The target is a DinB-like domain-containing protein from Bacteroidota: MDANTLLDQYYQQTEAMLDKAVKEWQNLPPQQLNVEPMPGSWSAAQCLAHLNAYGNYYLPAIEKAIQKAQAAGSQPSPEFNSSWLGAYFTQVMQPDSKTKMKSPANAIPPTFLNPAETLAQFIDQQERMLKLIEKARTVNLNQVRIPISIAQWIRLKLGDTFGFYTAHHRRHVLQAERALGKKLEIMLT

The starting design is a 63-residue minibinder: MTLEEFIQTSQEVIDQFNETFGGGNKASKKDYEIFFFLLKAILKHFLRDNGLDDDDDVELFFI

Here is the predicted structure of the unmutated complex.
Amino acid sequence: MDANTLLDQYYQQTEAMLDKAVKEWQNLPPQQLNVEPMPGSWSAAQCLAHLNAYGNYYLPAIEKAIQKAQAAGSQPSPEFNSSWLGAYFTQVMQPDSKTKMKSPANAIPPTFLNPAETLAQFIDQQERMLKLIEKARTVNLNQVRIPISIAQWIRLKLGDTFGFYTAHHRRHVLQAERALGKKLEIMLT
Amino acid sequence: MTLEEFIQTSQEVIDQFNETFGGGNKASKKDYEIFFFLLKAILKHFLRDNGLDDDDDVELFFI
């Protein structure tokens, strides 16, 4: 697949999630973000806190790997080729995937959190991701590798890291939207 | 998933594990759990694509 076309898709998806947070969610009463739609289901703010935990790991890891690759003289390749494992994780992370997934302990969101601070962190992280996608245009997406958060001895291609990171974010942003829509229906009746 | 893809992907997981832990560094219980989880996921996909899957589900971790 064309590397710049792939990065453009990740940029557009990240920008859409940023726009939703800024234009819609920032305008809601903060406590509305903390309403769980039903017992055992995450509130919108819990979805964002879960994503923020992933950003706390992956954003610095991606930035460090890009900086190291630039210093080593990495050159962009016109094409990106997913590994089987990278493509697999990207697919199972998709919002429409039926695969059962378990959150690692460090990414389980707290029961009590500050929704305004959580949203602000999420917005900051999407802005950082947009900048990292642009920096990634200057390095080889097939050769730069990122250790995965649950097992740092496994390193995936940078292009696959953007893939599963963005898919995972889309999944939980949609989950957050559903939590807010469910709450809104209850309030109207 | 072809047999060649199965062998190559499994070998990549094994090689990365050995690169870190084959020199005497101790793998944690969690490192072993994730190692075998990945090998099981790769095997399950090979079996499904070749009509050999027993349909048992495996819970995956978000990475």
């Amino acid at each position: 697949m064309d590397a710049n076309t792939l990065l453009d898709q990740y940029y557009q998806q990240t920008e859409a999630m940023l726009d939703k947070a800024v234009k819609e969610w920032q305008n809601l009463p903060p406590q509305q973000l903390n309403v769980e739609p039903m017992p055992g289901s995450w509130s919108a703010a819990q979805c964002l806190a879960h994503l923020n935990a992933y950003g706390n790991y992956y954003l610095p890891a991606i930035e460090k790997a890009i900086q190291k690759a630039q210093a080593a003289g990495s050159q962009p390749s016109p094409e990106f080729n997913s590994s089987w494992l990278g493509a697999y994780f990207t697919q199972v992370m998709q919002p429409d995937s039926k695969t059962k997934m378990k959150s690692p302990a460090n990414a389980i969101p707290p029961t009590f959190l500050n929704p305004a601070e959580t949203l602000a962190q999420f917005i900051d992280q999407q802005e950082r991701m947009l900048k990292l996608i642009e920096k990634a245009r200057t390095v080889n997406l097939n050769q730069v590798r990122i250790p995965i958060s649950i097992a740092q001895w496994i390193r995936l291609k940078l292009g696959d890291t953007f893939g599963f990171y963005t898919a995972h974010h889309r999944r939980h942003v949609l989950q957050a939207e559903r939590a807010l829509g469910k709450k809104l229906e209850i309030m109207l009746t | 998933m072809t047999l060649e893809e199965f062998i190559q992907t499994s070998q990549e997981v094994i090689d990365q594990f050995n690169e870190t832990f084959g020199g005497g560094n101790k793998a944690s219980k969690k490192d072993y759990e994730i190692f075998f989880f990945l090998l099981k996921a790769i095997l399950k996909h090979f079996l499904r694509d070749n009509g050999l899957d027993d349909d048992d589900d495996v819970e995956l971790f978000f990475i």

The binder meets the target with two helices and a C-terminal strand. The helices cover a largely hydrophobic surface, with target Trp84, Tyr88 and Phe89 on one side and Ile150, Trp153 and Ile154 on the other. The strand pairs with the backbone of target Lys100 and Lys102, leading the binder's tail into a pocket lined by target Tyr54, Tyr58, Met93, Phe164 and His168. All structures and binding outcomes here are computer predictions, with nothing measured. Each round modifies the baseline, the best design up to that point.

Round 1 makes the substitution Q8K in the first helix, and predicted binding is essentially unchanged. Neither glutamine nor lysine keeps a stable contact with the target, which may be why the added charge matters so little. The starting design remains the baseline.

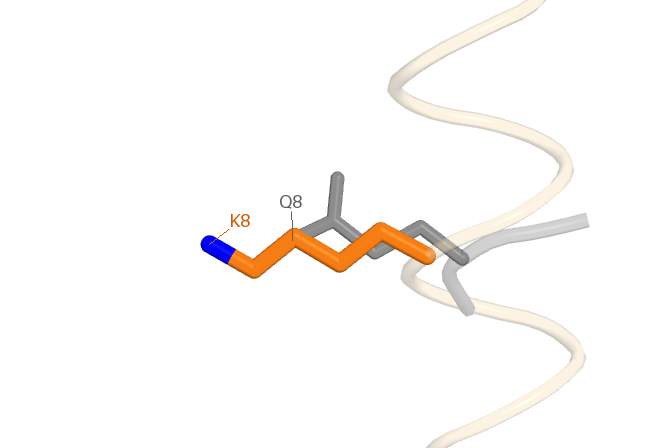
Q8K, with the old side chain in gray and the new in orange; target residues, blue in these close-ups, are too distant to appear here. Each close-up shows one of several predicted models, with close polar atoms joined by dashes; the text goes by what most predictions agree on, which may be fewer bonds.

Round 2 tries V13K, further along the same helix, and gives a far poorer predicted binder. Binder Val13 rests against target Trp153, whereas the lysine variant cannot be placed on the target reliably, so its contacts are unknown. A long, charged side chain probably fits badly where a small hydrophobic one met the indole ring. Valine stays.

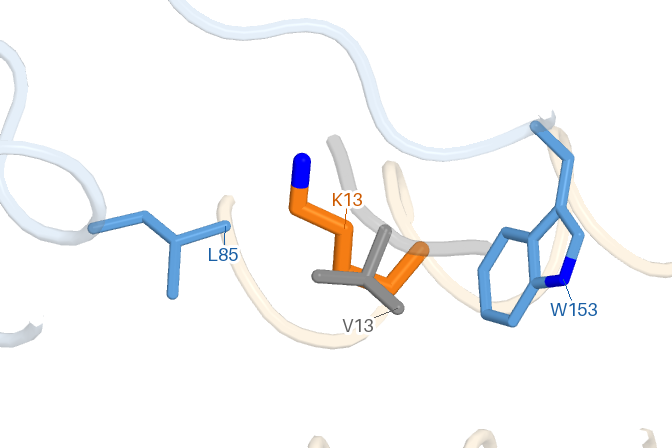
V13K beside target Leu85 and Trp153.

In round 3, E5Q leaves predicted binding about where it was. Binder Glu5, early in the first helix, only grazes target Trp84, and glutamine finds no lasting partner. The negative charge appears to contribute little here, and the substitution is not kept.

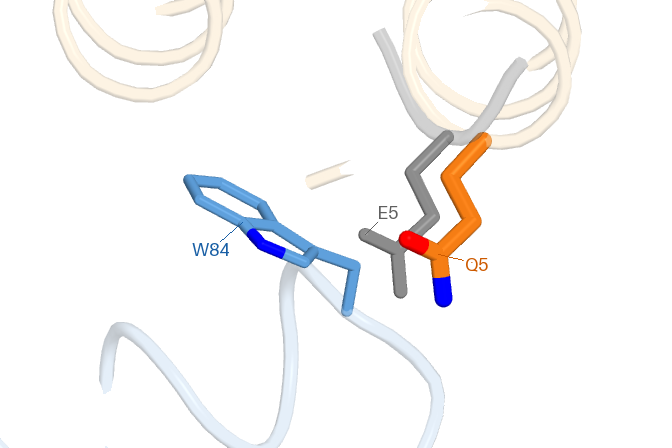
E5Q with target Trp84.

Round 4 combines L60A/F62E in the strand and tail, and the pair is predicted to strengthen binding. Binder Phe62 lay against target Met93, Met101, His168 and Arg171, among others. Glutamate keeps the methionine contacts and the backbone hydrogen bonds to target Tyr54 and Lys102, while adding hydrogen bonds to target His50, Ser103, His168 and His172. A carboxylate plausibly suits this histidine-rich pocket better than a phenyl ring, which cannot satisfy its polar groups.

At binder position 60, alanine lacks the starting leucine's contacts with target Tyr88, Val92 and Thr99, but still touches Met101 and preserves the strand pairing. The glutamate's hydrogen bonds are an attractive explanation, although neither substitution is tested alone. Both enter the baseline.

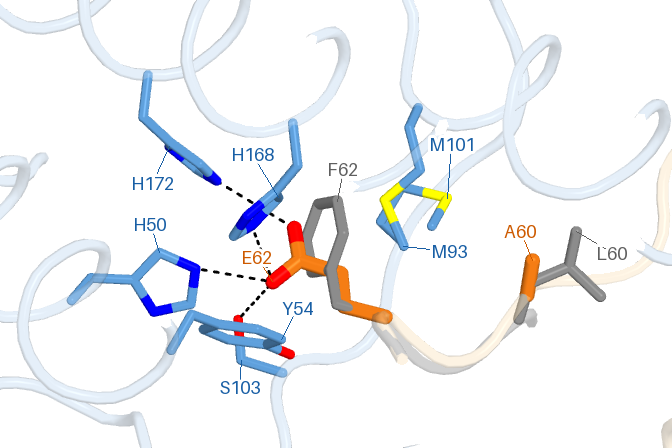
L60A/F62E among target His50, Tyr54, Met93, Met101, Ser103, His168 and His172.

Round 5 introduces Q16M in the first helix, with no appreciable effect on predicted binding. Binder Gln16 touches target Ile154 and hydrogen bonds to the backbone of Arg155. Methionine gives up that bond and lies against both Trp153 and Ile154 of the target, so extra nonpolar contact may offset the polar loss. The baseline keeps glutamine.

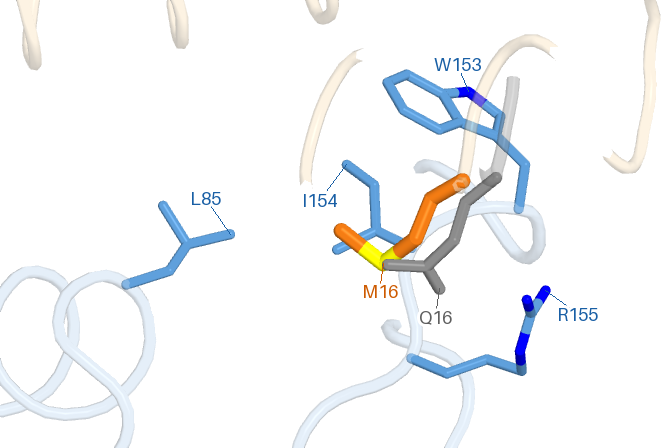
Q16M near target Leu85, Trp153, Ile154 and Arg155.

Round 6 puts F61P into the strand and is predicted to weaken binding. Binder Phe61 contacts target Lys102 and Ile150, and proline retains only Ile150. Proline offers less surface and restricts the backbone, either of which could be costly between residues that pair with the target's strand. It is discarded.

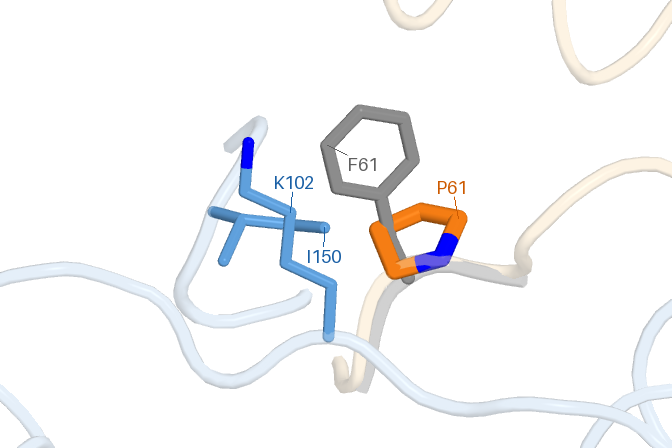
F61P with target Lys102 and Ile150.

With I34D in the second helix, the round 7 design is predicted to bind far more tightly. Binder Ile34 sat against target Ile150, Ala151 and Trp153, while aspartate merely brushes Ile150. Elsewhere, binder Glu4 and Gln8 now reach target Trp84, binder Met1 moves from target Trp84 to Tyr88, and binder Asp31 loses its hydrogen bond to target Trp153. The local contacts do not explain so large a gain, though the distant changes suggest that the helices settle differently. Asp34 is carried forward.

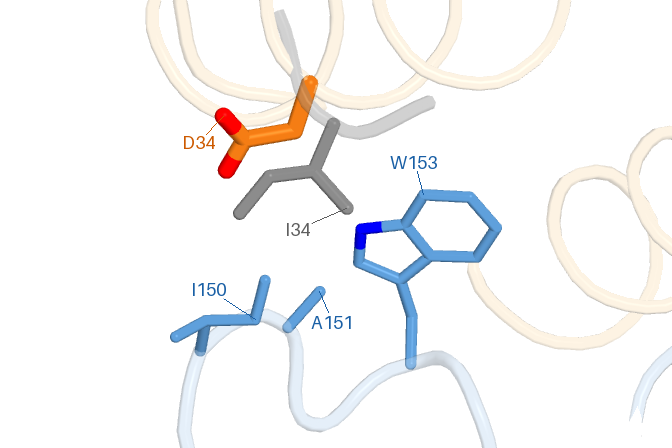
I34D beside target Ile150, Ala151 and Trp153.

Round 8 applies Q8K to this new baseline, and predicted binding holds steady. Binder position 8 now touches target Trp84 with either residue. Both side chains have methylene groups that can lie against a ring, which may make them interchangeable here. Gln8 is retained.

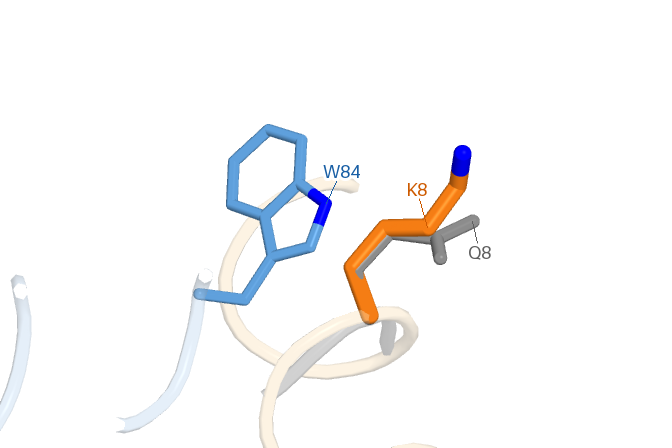
Q8K next to target Trp84.

Round 9 makes A41S in the second helix and yields a better predicted binder. Alanine and serine alike make only glancing contact with target Tyr88. Further away, binder Arg48 gains a hydrogen bond to the backbone of target Lys98 and binder Glu59 meets target Lys102, while binder Ile63 loses a backbone-to-backbone bond with target Ser149. A small polar group may be comfortable near the tyrosine, but no new contact at position 41 accounts for the result. Ser41 joins the baseline.

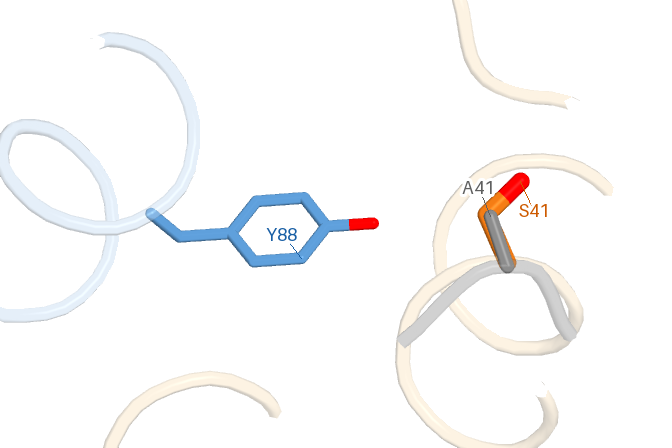
A41S with target Tyr88.

In round 10, T9W is predicted to weaken binding greatly. Binder Thr9, in the first helix, nestles among target Trp84, Leu85 and Tyr88. Tryptophan still touches both aromatic residues and adds a hydrogen bond to the Trp84 backbone, but it loses Leu85, and binder Glu4 and Glu5 come away from target Trp84. The bulky ring probably disrupts the close fit of the helix by more than a hydrogen bond can repay. Threonine stays.

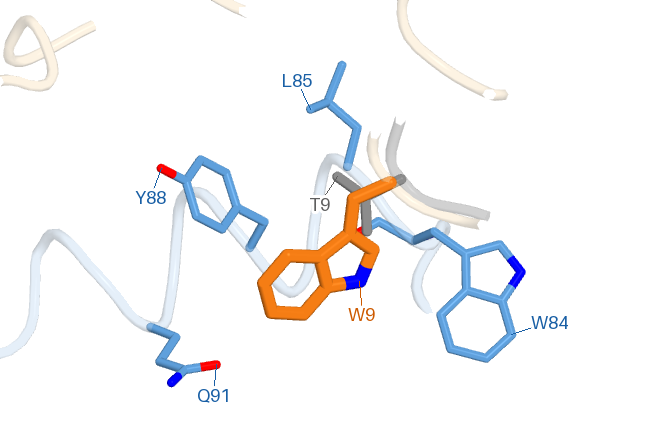
T9W among target Trp84, Leu85, Tyr88 and Gln91.

Round 11 tests D31L in the second helix, and the variant is predicted to bind more weakly. Both residues only skim target Trp153, so leucine adds hydrophobic surface without finding a real partner. Binder Lys30 and Arg48 lose their hydrogen bonds to the backbone of target Ile150 and Lys98, respectively. The cost may therefore be indirect, through the way this helix sits. Asp31 is kept.

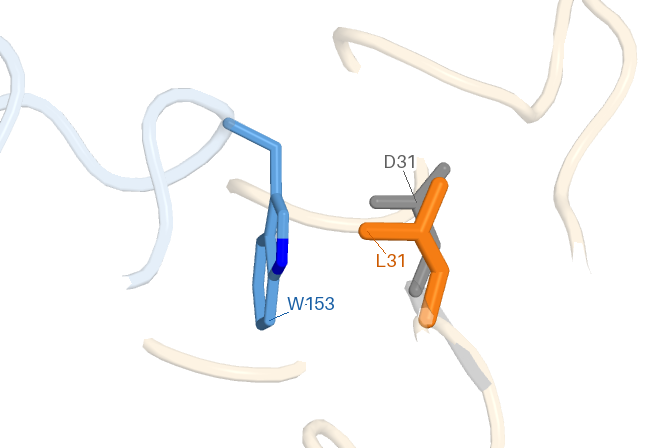
D31L near target Trp153.

Round 12 returns to Q8K, now alongside binder Ser41, and the result is neither a better nor a poorer predicted binder. Lysine takes over the glutamine's contact with target Trp84, and the rest of the interface is undisturbed. The baseline does not change.

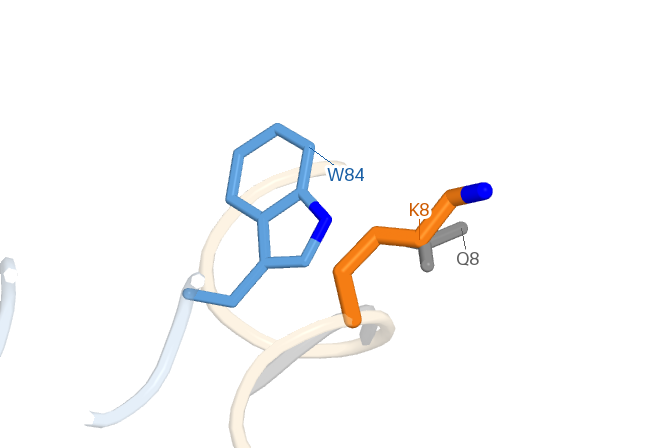
Q8K and the neighboring target Trp84.

Round 13 reverses a charge in the first helix with E12R, producing a much poorer predicted binder. Binder Glu12 hydrogen bonds to target Ser83 and to the backbone of Trp84 and Leu85, at the start of a target helix. Exposed backbone NH groups at such a helix end are natural partners for a carboxylate. Arginine still touches target Trp84 and Leu85 but cannot accept those hydrogen bonds, which likely explains the drop. The substitution is rejected.

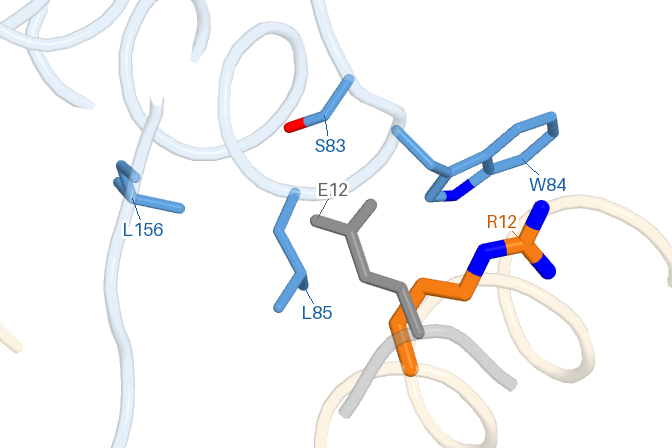
E12R with target Ser83, Trp84, Leu85 and Leu156.

Round 14 pairs F35Y/I63V, and predicted binding is about the same. In the binder's second helix, Tyr35 meets target Trp153 as phenylalanine did. At the binder's C terminus, Val63 keeps target Phe89, Met93 and Phe164 and the backbone hydrogen bond to Tyr58, but loses Ile148 and the bond to Ser149. These conservative substitutions seem to be tolerated together, and neither is adopted.

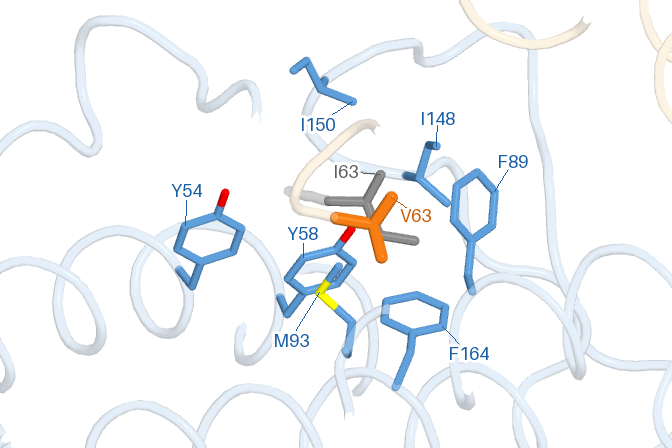
I63V surrounded by target Tyr54, Tyr58, Phe89, Met93, Ile148, Ile150 and Phe164.

Round 15 revisits Q16M, which makes no real difference to predicted binding. Methionine spreads across target Leu85, Trp153 and Ile154, where glutamine touched Trp153 and bonded to the Arg155 backbone. Binder Glu12 also loses its hydrogen bond to target Ser83. As in round 5, the exchange of polar for nonpolar contact looks roughly even, and binder Gln16 remains.

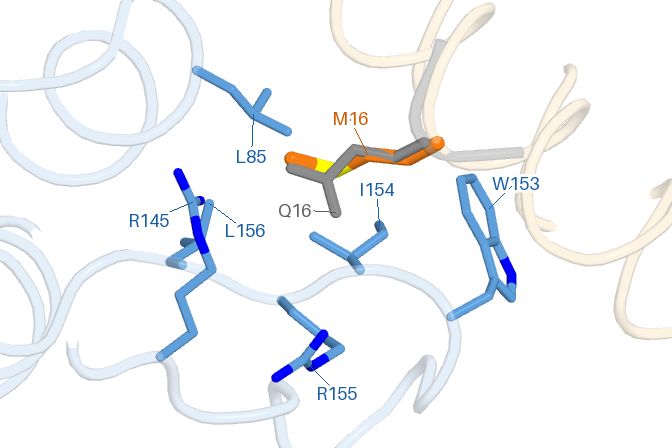
Q16M amid target Leu85, Arg145, Trp153, Ile154, Arg155 and Leu156.

Round 16 alters both helices with F17T/D34V and is predicted to weaken binding. Binder Thr17 still touches target Trp153, but binder Val13 and Gln16 no longer do. Binder Val34 rests on target Ile150, whose backbone loses its hydrogen bond from binder Lys30. New hydrogen bonds from binder Asp31 and Ser41 apparently do not compensate. Thinner coverage of the tryptophan could be responsible, as could the return of a hydrophobic residue to position 34, and the two cannot be separated. Neither is kept.

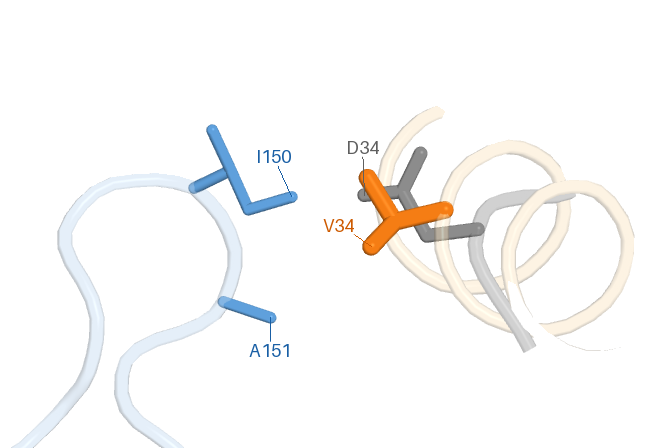
D34V beside target Ile150 and Ala151.

In round 17, the F35D/V58W variant is predicted to bind far more weakly. Binder Asp35 remains against target Trp153, placing a charge where an aromatic ring was. In the strand, binder Val58 formed a backbone hydrogen bond with target Lys100, a residue that Trp58 hardly reaches. Binder Phe37 and Phe61 also lose contact with target Lys102. The damage may come from the charge, the disturbed strand pairing or both, and the baseline stands.

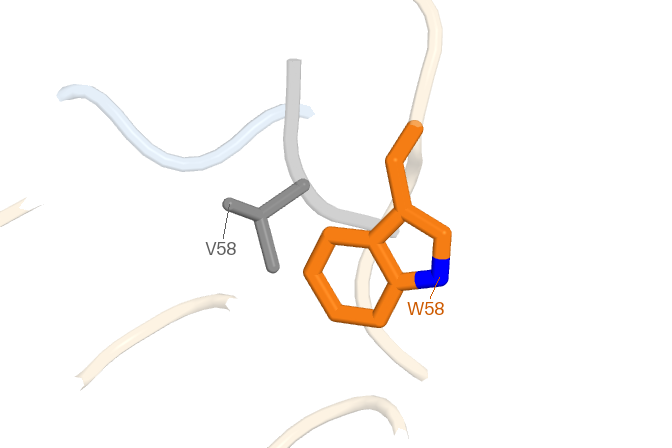
V58W with the old binder superimposed on the new pose, and no target residue near enough to be drawn.

Round 18 makes the single substitution V58I, leaving predicted binding much as it was. Isoleucine preserves the backbone hydrogen bond to target Lys100, consistent with the preference of beta-branched residues for strands. Binder Arg48 loses its bond to target Lys98 at no evident cost, suggesting that this bond is not decisive. Valine is retained.

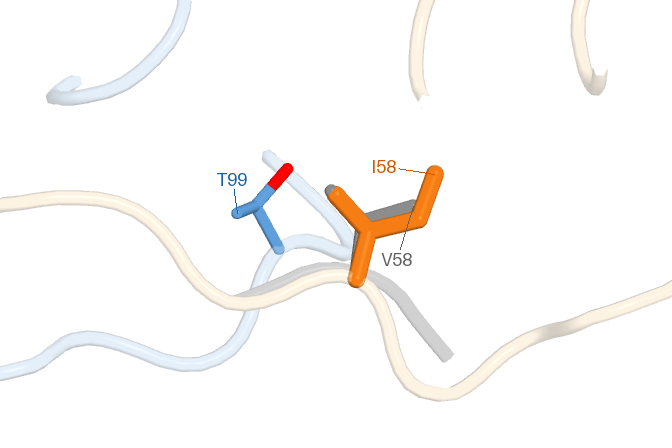
V58I near target Thr99.

The best design overall is the one from round 9, which carries I34D/A41S/L60A/F62E. It is predicted to bind far more tightly than the starting design, and its interface is modelled with confidence.

Its sequence is: MTLEEFIQTSQEVIDQFNETFGGGNKASKKDYEDFFFLLKSILKHFLRDNGLDDDDDVEAFEI

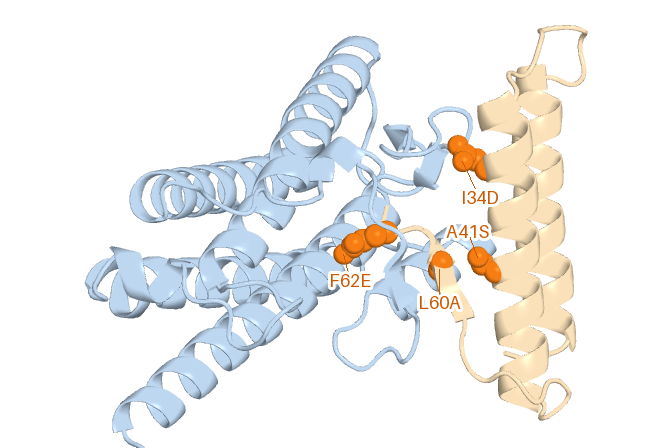
The whole final complex, with the target in pale blue, the binder in pale orange and the side chains that differ from the start as orange spheres.

Against this target, the predictions favor a strand that pairs with target Lys100 and Lys102 and delivers a tail into the pocket. On the binder, that means valine or isoleucine at 58, phenylalanine over proline at 61, and Ala60 together with Glu62, whose carboxylate reaches the target's histidines. A branched hydrophobic residue at binder position 63 fills the space by target Phe89, Met93 and Phe164.

Along the binder's helices, they favor a compact residue such as threonine at 9, glutamate at 12 to cap the target helix at Trp84, and a hydrophobic cradle for target Trp153, with valine at 13 and aromatic rings at 17 and 35, although those rings were changed only in pairs of substitutions. At the edge of the interface, binder Asp31, Asp34 and Ser41 fare better than the more hydrophobic alternatives, for reasons the contacts leave unclear. Binder positions 5, 8 and 16 tolerate the substitutions tried. The predictions argue against bulk at 9, positive charge at 12 or 13, and an acid at 35 combined with tryptophan at 58.